# Reading a Greasy Patch Beside an Acidic Loop

How does a small helical protein hold a surface that is oily in the middle and charged at the edge? The target, an M67 family metallopeptidase from *Paenibacillus*, poses that problem. Its site has a strip of nonpolar side chains on its helices, bordered by loops that carry acidic groups and exposed backbone. A binder must cover the oil without burying charge badly, and still satisfy the polar rim.

Everything said here about binding is a computed prediction, structures and outcomes alike; nothing has been measured.

Target sequence: MTAFQGTPPPIWLDSSVQLMLGKHLLTCLPHEACGLLLGTAAAGGILVSSYVPLSNVAPDPLHAFVPDPSEWVSALFSSPVPIGLFHSHPTSPPWPSPADLQGLNALGPEFCAYLIGSPGTDCENSPDLSGFIISREPGPDGQPRPQLLHTAIQVLLK

Starting binder, 76 residues: MKEEEKKKKRQERVKRSIIHFAKGATIDEMYEALKALKEKRDSTTNPDLREIIDELIDYVEEVIALREIAEKEKKR

The binder is a bundle of three helices. Its helix 1 lies along the target's Trp72, Val73, Leu76 and Phe77 and reaches the loop from Leu107 to Phe111, where Glu110 supplies negative charge. Helix 2 covers Pro69, Ser70 and Val73, and helix 3 adds contacts to Phe77. Each round below makes one or two swaps in the working design, the best so far.

## Helix 1, from the loop to the oily strip

Can you tell me whether swapping His20Leu and Glu29Thr together improves or worsens predicted binding to the target?

It is predicted to worsen it, so the starting binder remains the working design. There, the binder's His20 rests against Ala106, Leu107 and Gly108 of the target, while Glu29 on helix 2 sits against Pro69. The variant has no reliable modelled placement, so its new contacts cannot be read and neither swap can be singled out.

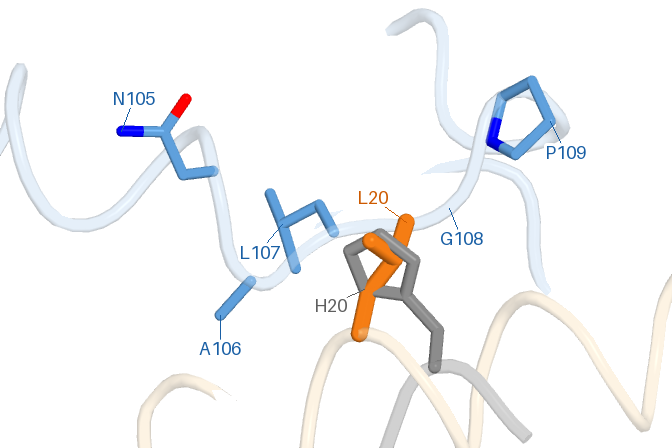
Close-up of His20Leu, with the old side chain gray, the new one orange and the target's Asn105, Ala106, Leu107, Gly108 and Pro109 blue. The close-ups each come from a single predicted structure, whose polar contacts are dashed; some don't hold up in repeat predictions, and the text doesn't count them.

Could you describe how the Val14Ile variant fares against the working design?

It fares far better by prediction, and becomes the working design. Residue 14 of the binder touches the target's Phe77 both before and after. Isoleucine is slightly larger than valine and just as nonpolar, so it probably covers that aromatic ring more fully.

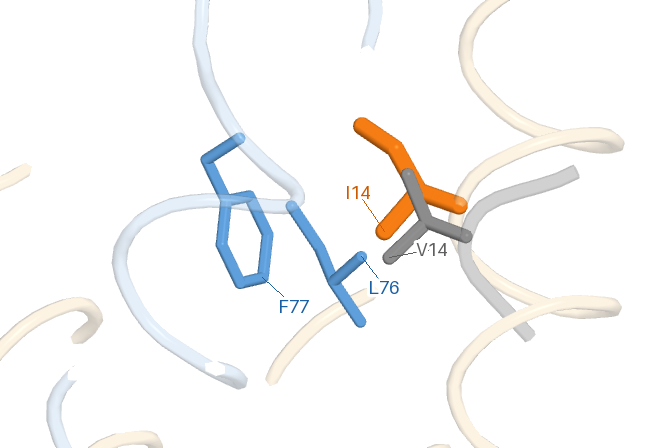
Close-up of Val14Ile beside the target's Leu76 and Phe77.

Do Arg13Trp and Phe21Gln, made together, strengthen or weaken the modelled complex?

They weaken it greatly, by prediction, and the working design stands. Arg13 gives up its contacts with the target's Val81 and Glu110 and its hydrogen bonds to the backbone of Pro82 and Glu110; Trp13 lies on Gly108 and Pro109 instead. Phe21 had covered Pro69, Trp72 and Val73, but Gln21 only grazes Trp72 and Ala106. The whole binder shifts. Polar glutamine is likely a poor stand-in for an aromatic ring here, though the pair leaves the blame shared.

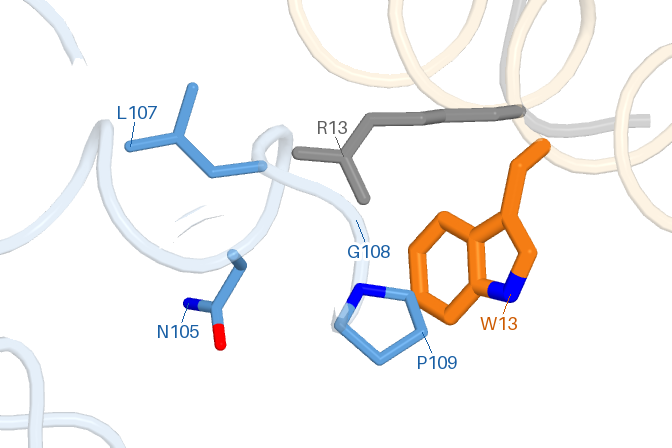
Close-up of Arg13Trp near the target's Asn105, Leu107, Gly108 and Pro109, with the old binder laid onto the new pose.

## Where helices 1 and 2 meet the target

Does swapping Arg16Trp and Leu37Phe impair predicted binding of this binder to the target?

Yes, severely, according to the prediction; the working design is kept. Arg16 on helix 1 has only a slight contact with Glu110, whereas Leu37 on helix 2 nestles against Val73 and Phe77. Both replacements are bulky and aromatic, which may be more than the site accommodates, but the variant's placement is too uncertain to show where trouble starts.

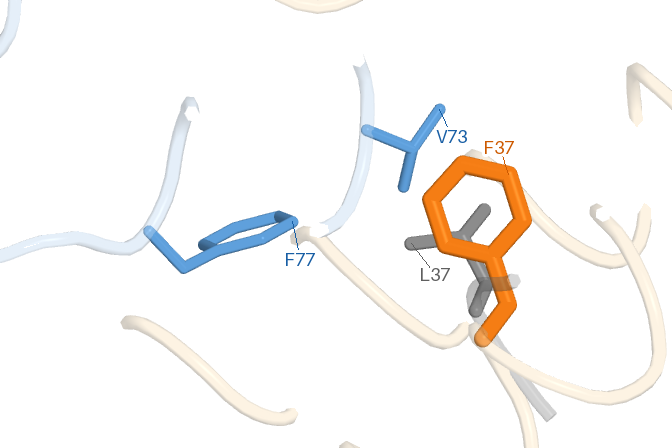
Close-up of Leu37Phe beside the target's Val73 and Phe77.

Pick the right word for the Phe21Pro variant's predicted binding: stronger or weaker?

Weaker, and by a large margin in the prediction, so Phe21 stays. This swap is made alone. It removes the ring that covers Pro69, Trp72 and Val73, and proline also tends to disrupt a helix. Either effect could be responsible, and the variant's position is not predicted reliably enough to decide.

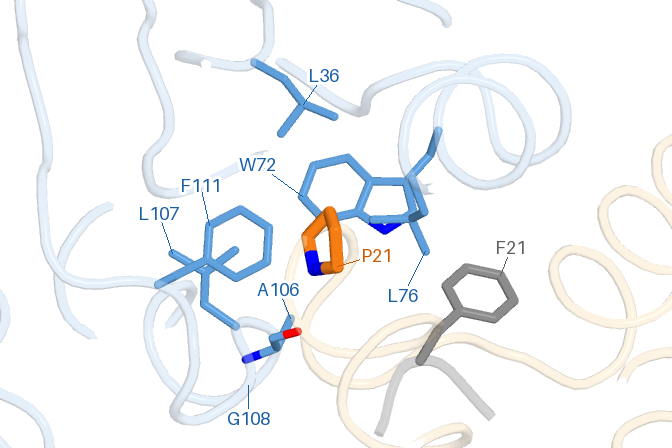
Close-up of Phe21Pro, laid onto the earlier design's pose, with the target's Leu36, Trp72, Leu76, Ala106, Leu107, Gly108 and Phe111.

Can you tell me whether Ser17Asn with Lys40Leu improves or worsens predicted binding?

It is predicted to improve it, and both swaps are carried forward. Residue 17 on helix 1 keeps its contact with the target's Leu76, and residue 40 on helix 2 keeps its contact with Phe77. Nonpolar leucine plausibly suits that ring better than charged lysine. Nearby, the binder's unchanged Arg13 gains a salt bridge with Glu110. The gain belongs to the pair, since neither swap is tried alone.

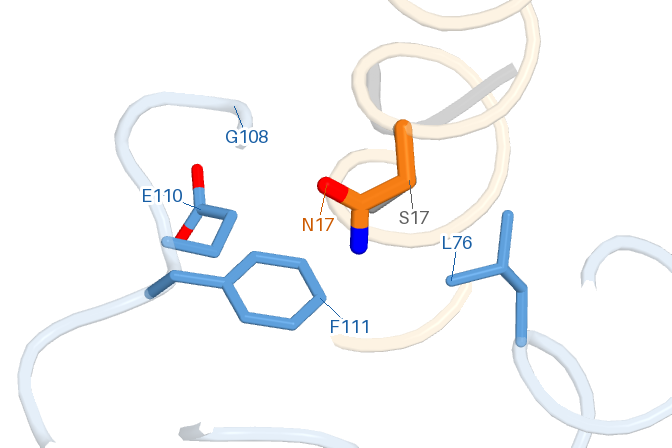
Close-up of Ser17Asn near the target's Leu76, Gly108, Glu110 and Phe111.

How does the variant with His20Gln and Ala36Leu fare against the working design?

Far worse, by prediction; neither swap is kept. His20 had bonded to the backbone of the target's Asn105 and touched Ala106, Leu107 and Gly108. Ala36 on helix 2 had fitted against Ser70 and Val73. Leucine may be too large for alanine's place, but without a dependable pose that remains a guess.

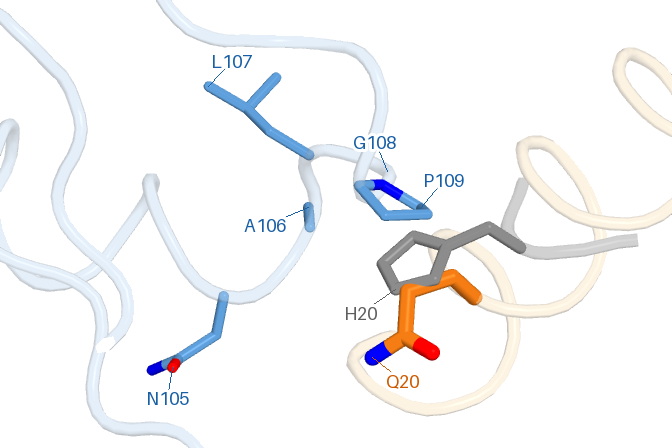
Close-up of His20Gln near the target's Asn105, Ala106, Leu107, Gly108 and Pro109.

## Around Phe77, from all three helices

Do Ala36Lys and Leu49Lys strengthen or weaken the predicted complex?

They weaken it greatly in the prediction, and the working design is unchanged. Ala36 lies against Ser70 and Val73, and Leu49 on helix 3 meets Phe77. Placing two positive charges at largely nonpolar contacts is a likely cause, although the variant's own contacts cannot be trusted and the swaps are not separated.

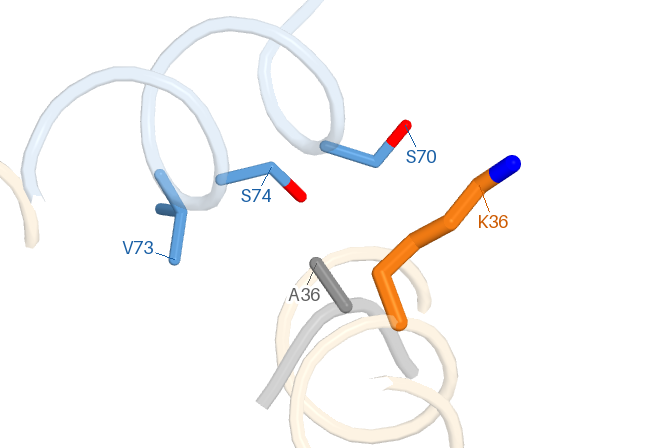
Close-up of Ala36Lys, laid onto the earlier design's pose, with the target's Ser70, Val73 and Ser74.

Does combining Phe21Pro with Glu71Ala impair predicted binding to the target?

Yes, binding is predicted to be far worse, and the working design holds its place. Glu71, on helix 3, has no steady contact with the target. Phe21 still covers Pro69, Trp72 and Val73, and its swap to proline was already predicted to be very harmful alone. That makes it the likelier culprit, though this variant too lacks a dependable pose.

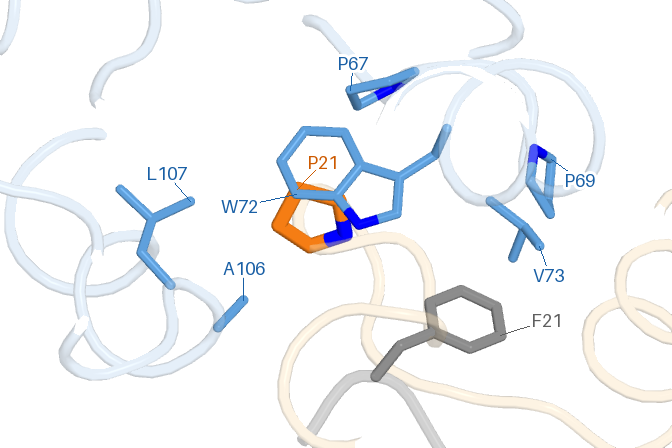
Close-up of Phe21Pro, laid onto the earlier design's pose, with the target's Pro67, Pro69, Trp72, Val73, Ala106 and Leu107.

Pick the right word for the predicted binding of the variant with Asn17Met and Ile53Met: stronger or weaker?

Weaker, again by a large predicted margin, so Asn17 and Ile53 remain. Asn17 touches the target's Leu76, and Ile53 on helix 3 touches Phe77. Methionine is nonpolar, so oily character alone evidently does not secure a good prediction here. The contacts offer no clearer reason.

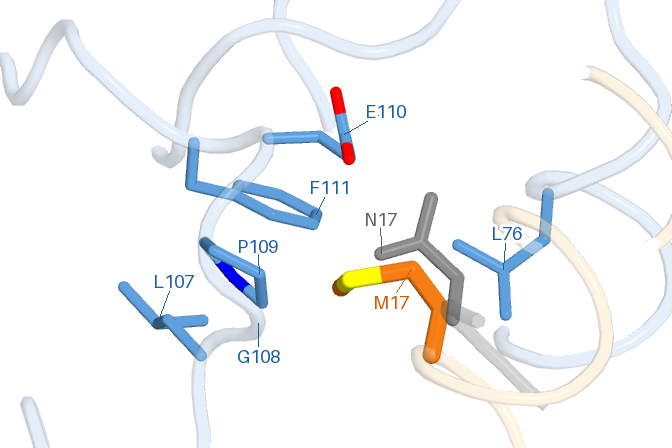
Close-up of Asn17Met, laid onto the earlier design's pose, with the target's Leu76, Leu107, Gly108, Pro109, Glu110 and Phe111.

## The acidic loop and the far end of helix 1

Can you tell me whether Ile14Leu and Arg16Tyr together improve or worsen predicted binding?

They are predicted to worsen it greatly, and neither is adopted. Leu14 keeps Phe77 and adds Leu76, so contact there is not lost. Arg16, however, gives up a salt bridge with the target's Glu110, and Tyr16 leans on Pro109 instead. Hydrogen bonds from Arg10 and His20 to the backbone of Phe77 and Asn105 vanish too. Losing a positive charge beside Glu110 probably hurts, but the paired swaps leave Leu14's share unknown.

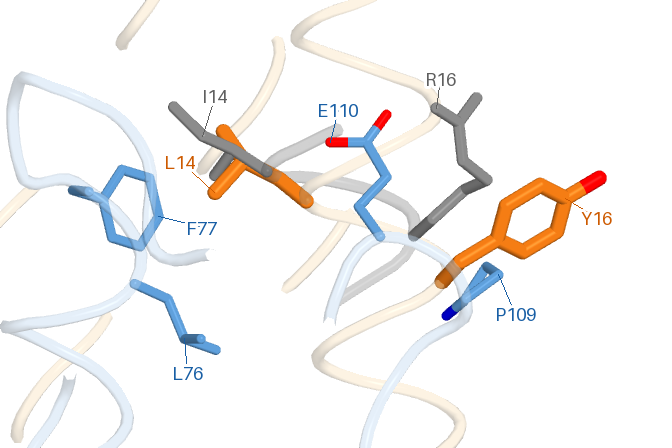
Close-up of Ile14Leu and Arg16Tyr with the target's Leu76, Phe77, Pro109 and Glu110.

How, briefly, does the Lys2Thr variant fare against the working design?

About equally, in the prediction, so the working design is left as it is. Residue 2, near the start of helix 1, has no steady contact with the target as lysine or as threonine. A change out there has little to act on.

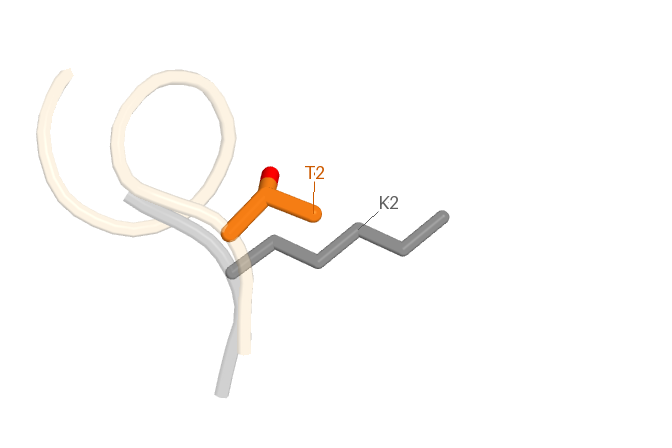
Close-up of Lys2Thr, with no target residue close enough to be drawn.

Do Arg13Ala and His20Leu strengthen or weaken the modelled complex?

They strengthen it, by prediction, and both enter the working design. On paper much is lost: Arg13's salt bridge with Glu110 and contact with Val81, and His20's hydrogen bond to the backbone of Asn105. Ala13 still touches Glu110, while Leu20 makes only light contact with the loop. Yet the neighbors gain. Arg16 now reaches Pro109, and Asn17 bonds to Glu110 and to the backbone of Gly108. Shorter alanine may leave them more room, but the pair is not separated.

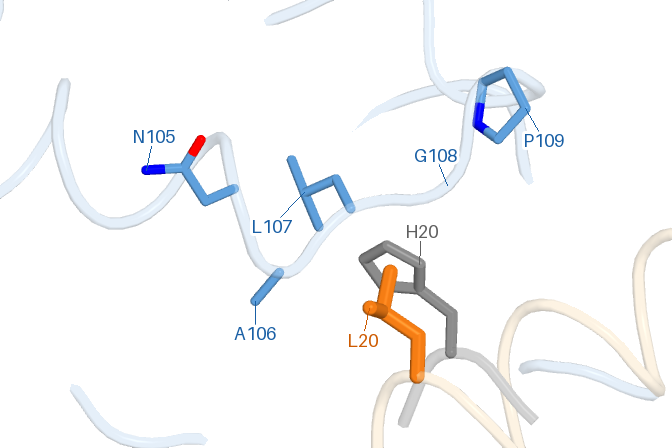
Close-up of His20Leu near the target's Asn105, Ala106, Leu107, Gly108 and Pro109.

## The Pro69 edge

Does Ala25Tyr impair predicted binding of this binder to the target?

Yes, severely, in the prediction, and Ala25 stays. This residue sits in the loop between helices 1 and 2, with no steady target contact. Tyr25 does find Pro69, but the binder's Phe21 and Glu32 both lose that residue; Phe21 also leaves Val73 and moves onto Pro67. A bulky ring probably crowds out better-placed neighbors.

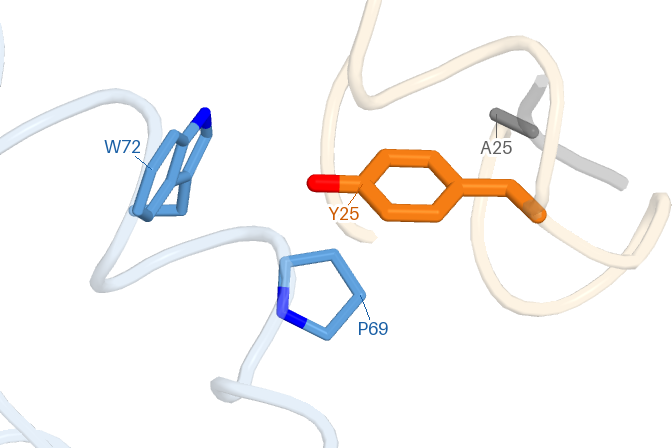
Close-up of Ala25Tyr with the target's Pro69 and Trp72.

Stronger or weaker: which word suits the predicted binding of the variant with Phe21Pro and Leu49Lys?

Weaker, by a large predicted margin; the working design persists. Pro21 retains only faint contact with Trp72 and Ala106 in place of Phe21's broad cover. Lys49 gains a contact with Phe77 where Leu49 now has no steady one, while Leu37 loses that same ring. The missing aromatic side chain is a probable contributor, but Lys49's part is unresolved.

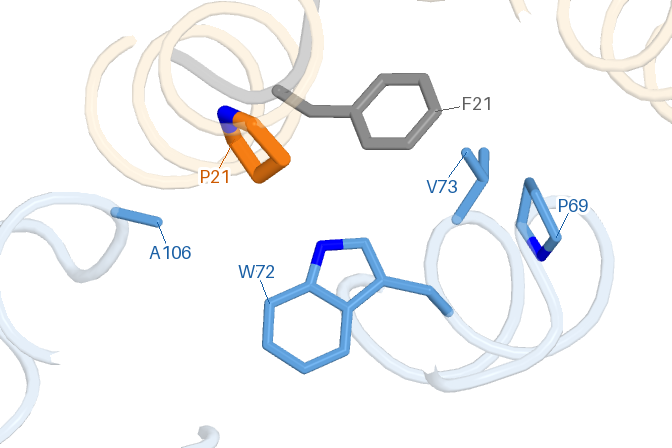
Close-up of Phe21Pro with the target's Pro69, Trp72, Val73 and Ala106.

Can you tell me whether Glu29Leu with Ile53Leu improves or worsens predicted binding?

It is predicted to worsen it greatly, and both swaps are dropped. The direct contacts survive: residue 29 still meets Pro69, and residue 53 still meets Phe77. The losses lie elsewhere, as Phe21 leaves Val73 and Leu37 leaves Phe77. Two similar nonpolar side chains at position 53 give no obvious reason for so large a drop.

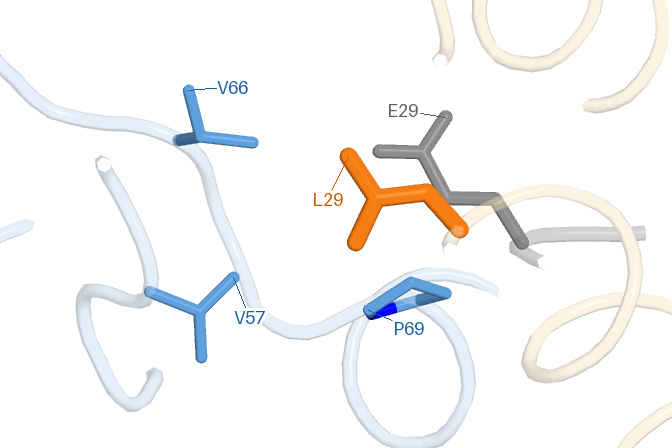
Close-up of Glu29Leu near the target's Val57, Val66 and Pro69.

How does Glu29Leu alone fare against the working design?

Far worse, by prediction, so Glu29 remains. Leu29 still touches Pro69, but Ile18 and Phe21 lose Val73, and Leu37 loses Phe77. Arg10 gains a hydrogen bond to the backbone of Leu76, which evidently does not compensate. Why this swap loosens distant contacts is not clear from the contacts themselves, but it is enough to do harm without any change at position 53.

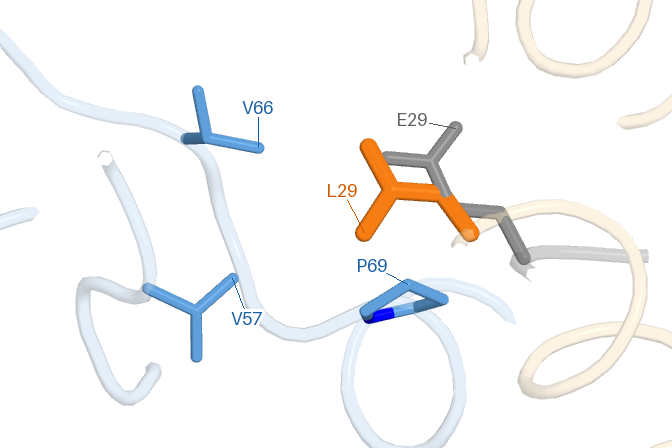
Close-up of Glu29Leu on its own, with the target's Val57, Val66 and Pro69.

## The finished interface

The best design carries Arg13Ala, Val14Ile, Ser17Asn, His20Leu and Lys40Leu, and is predicted to bind far better than the starting binder.

Final binder sequence: MKEEEKKKKRQEAIKRNIILFAKGATIDEMYEALKALKELRDSTTNPDLREIIDELIDYVEEVIALREIAEKEKKR

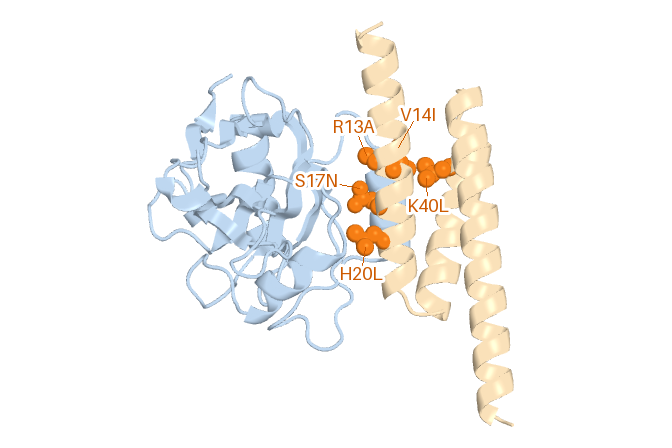
The whole final complex, with the target pale blue, the binder pale orange and the side chains that differ from the start shown as orange spheres.

## What this target wants from a binder

The predictions favor a firm nonpolar core. Phe21 is its clearest anchor, covering the target's Pro69, Trp72 and Val73: proline there fares far worse even alone, and glutamine does so in a pair. Isoleucine at 14 is favored over valine against Phe77, while leucine fails only in company with Tyr16, so its own merit is open. Leu37 and Leu40 also serve the oily strip, with Leu40's benefit shared with Asn17.

At the loop, the predictions favor a positive charge at position 16, facing Glu110, and a polar Asn17 that can bond there. Trp16, Tyr16 and Met17 all appear in poor variants, but always beside another swap. More charge is not always better: Ala13 is accepted in place of arginine, together with Leu20. Leucine at 20 does badly beside Thr29 and well beside Ala13, so it should not be judged apart from its partners.

Small residues look best at 25 and 36. Tyrosine at 25 is harmful alone; leucine and lysine at 36 fail in pairs. Glu29 is worth keeping, since leucine there is harmful alone, even though it holds the same contact. Position 2 appears free to vary.

What to avoid, then, is proline at 21, bulk at the Pro69 edge, and the assumption that an extra oily contact must help. The predictions favor side chains that let their neighbors keep their grip.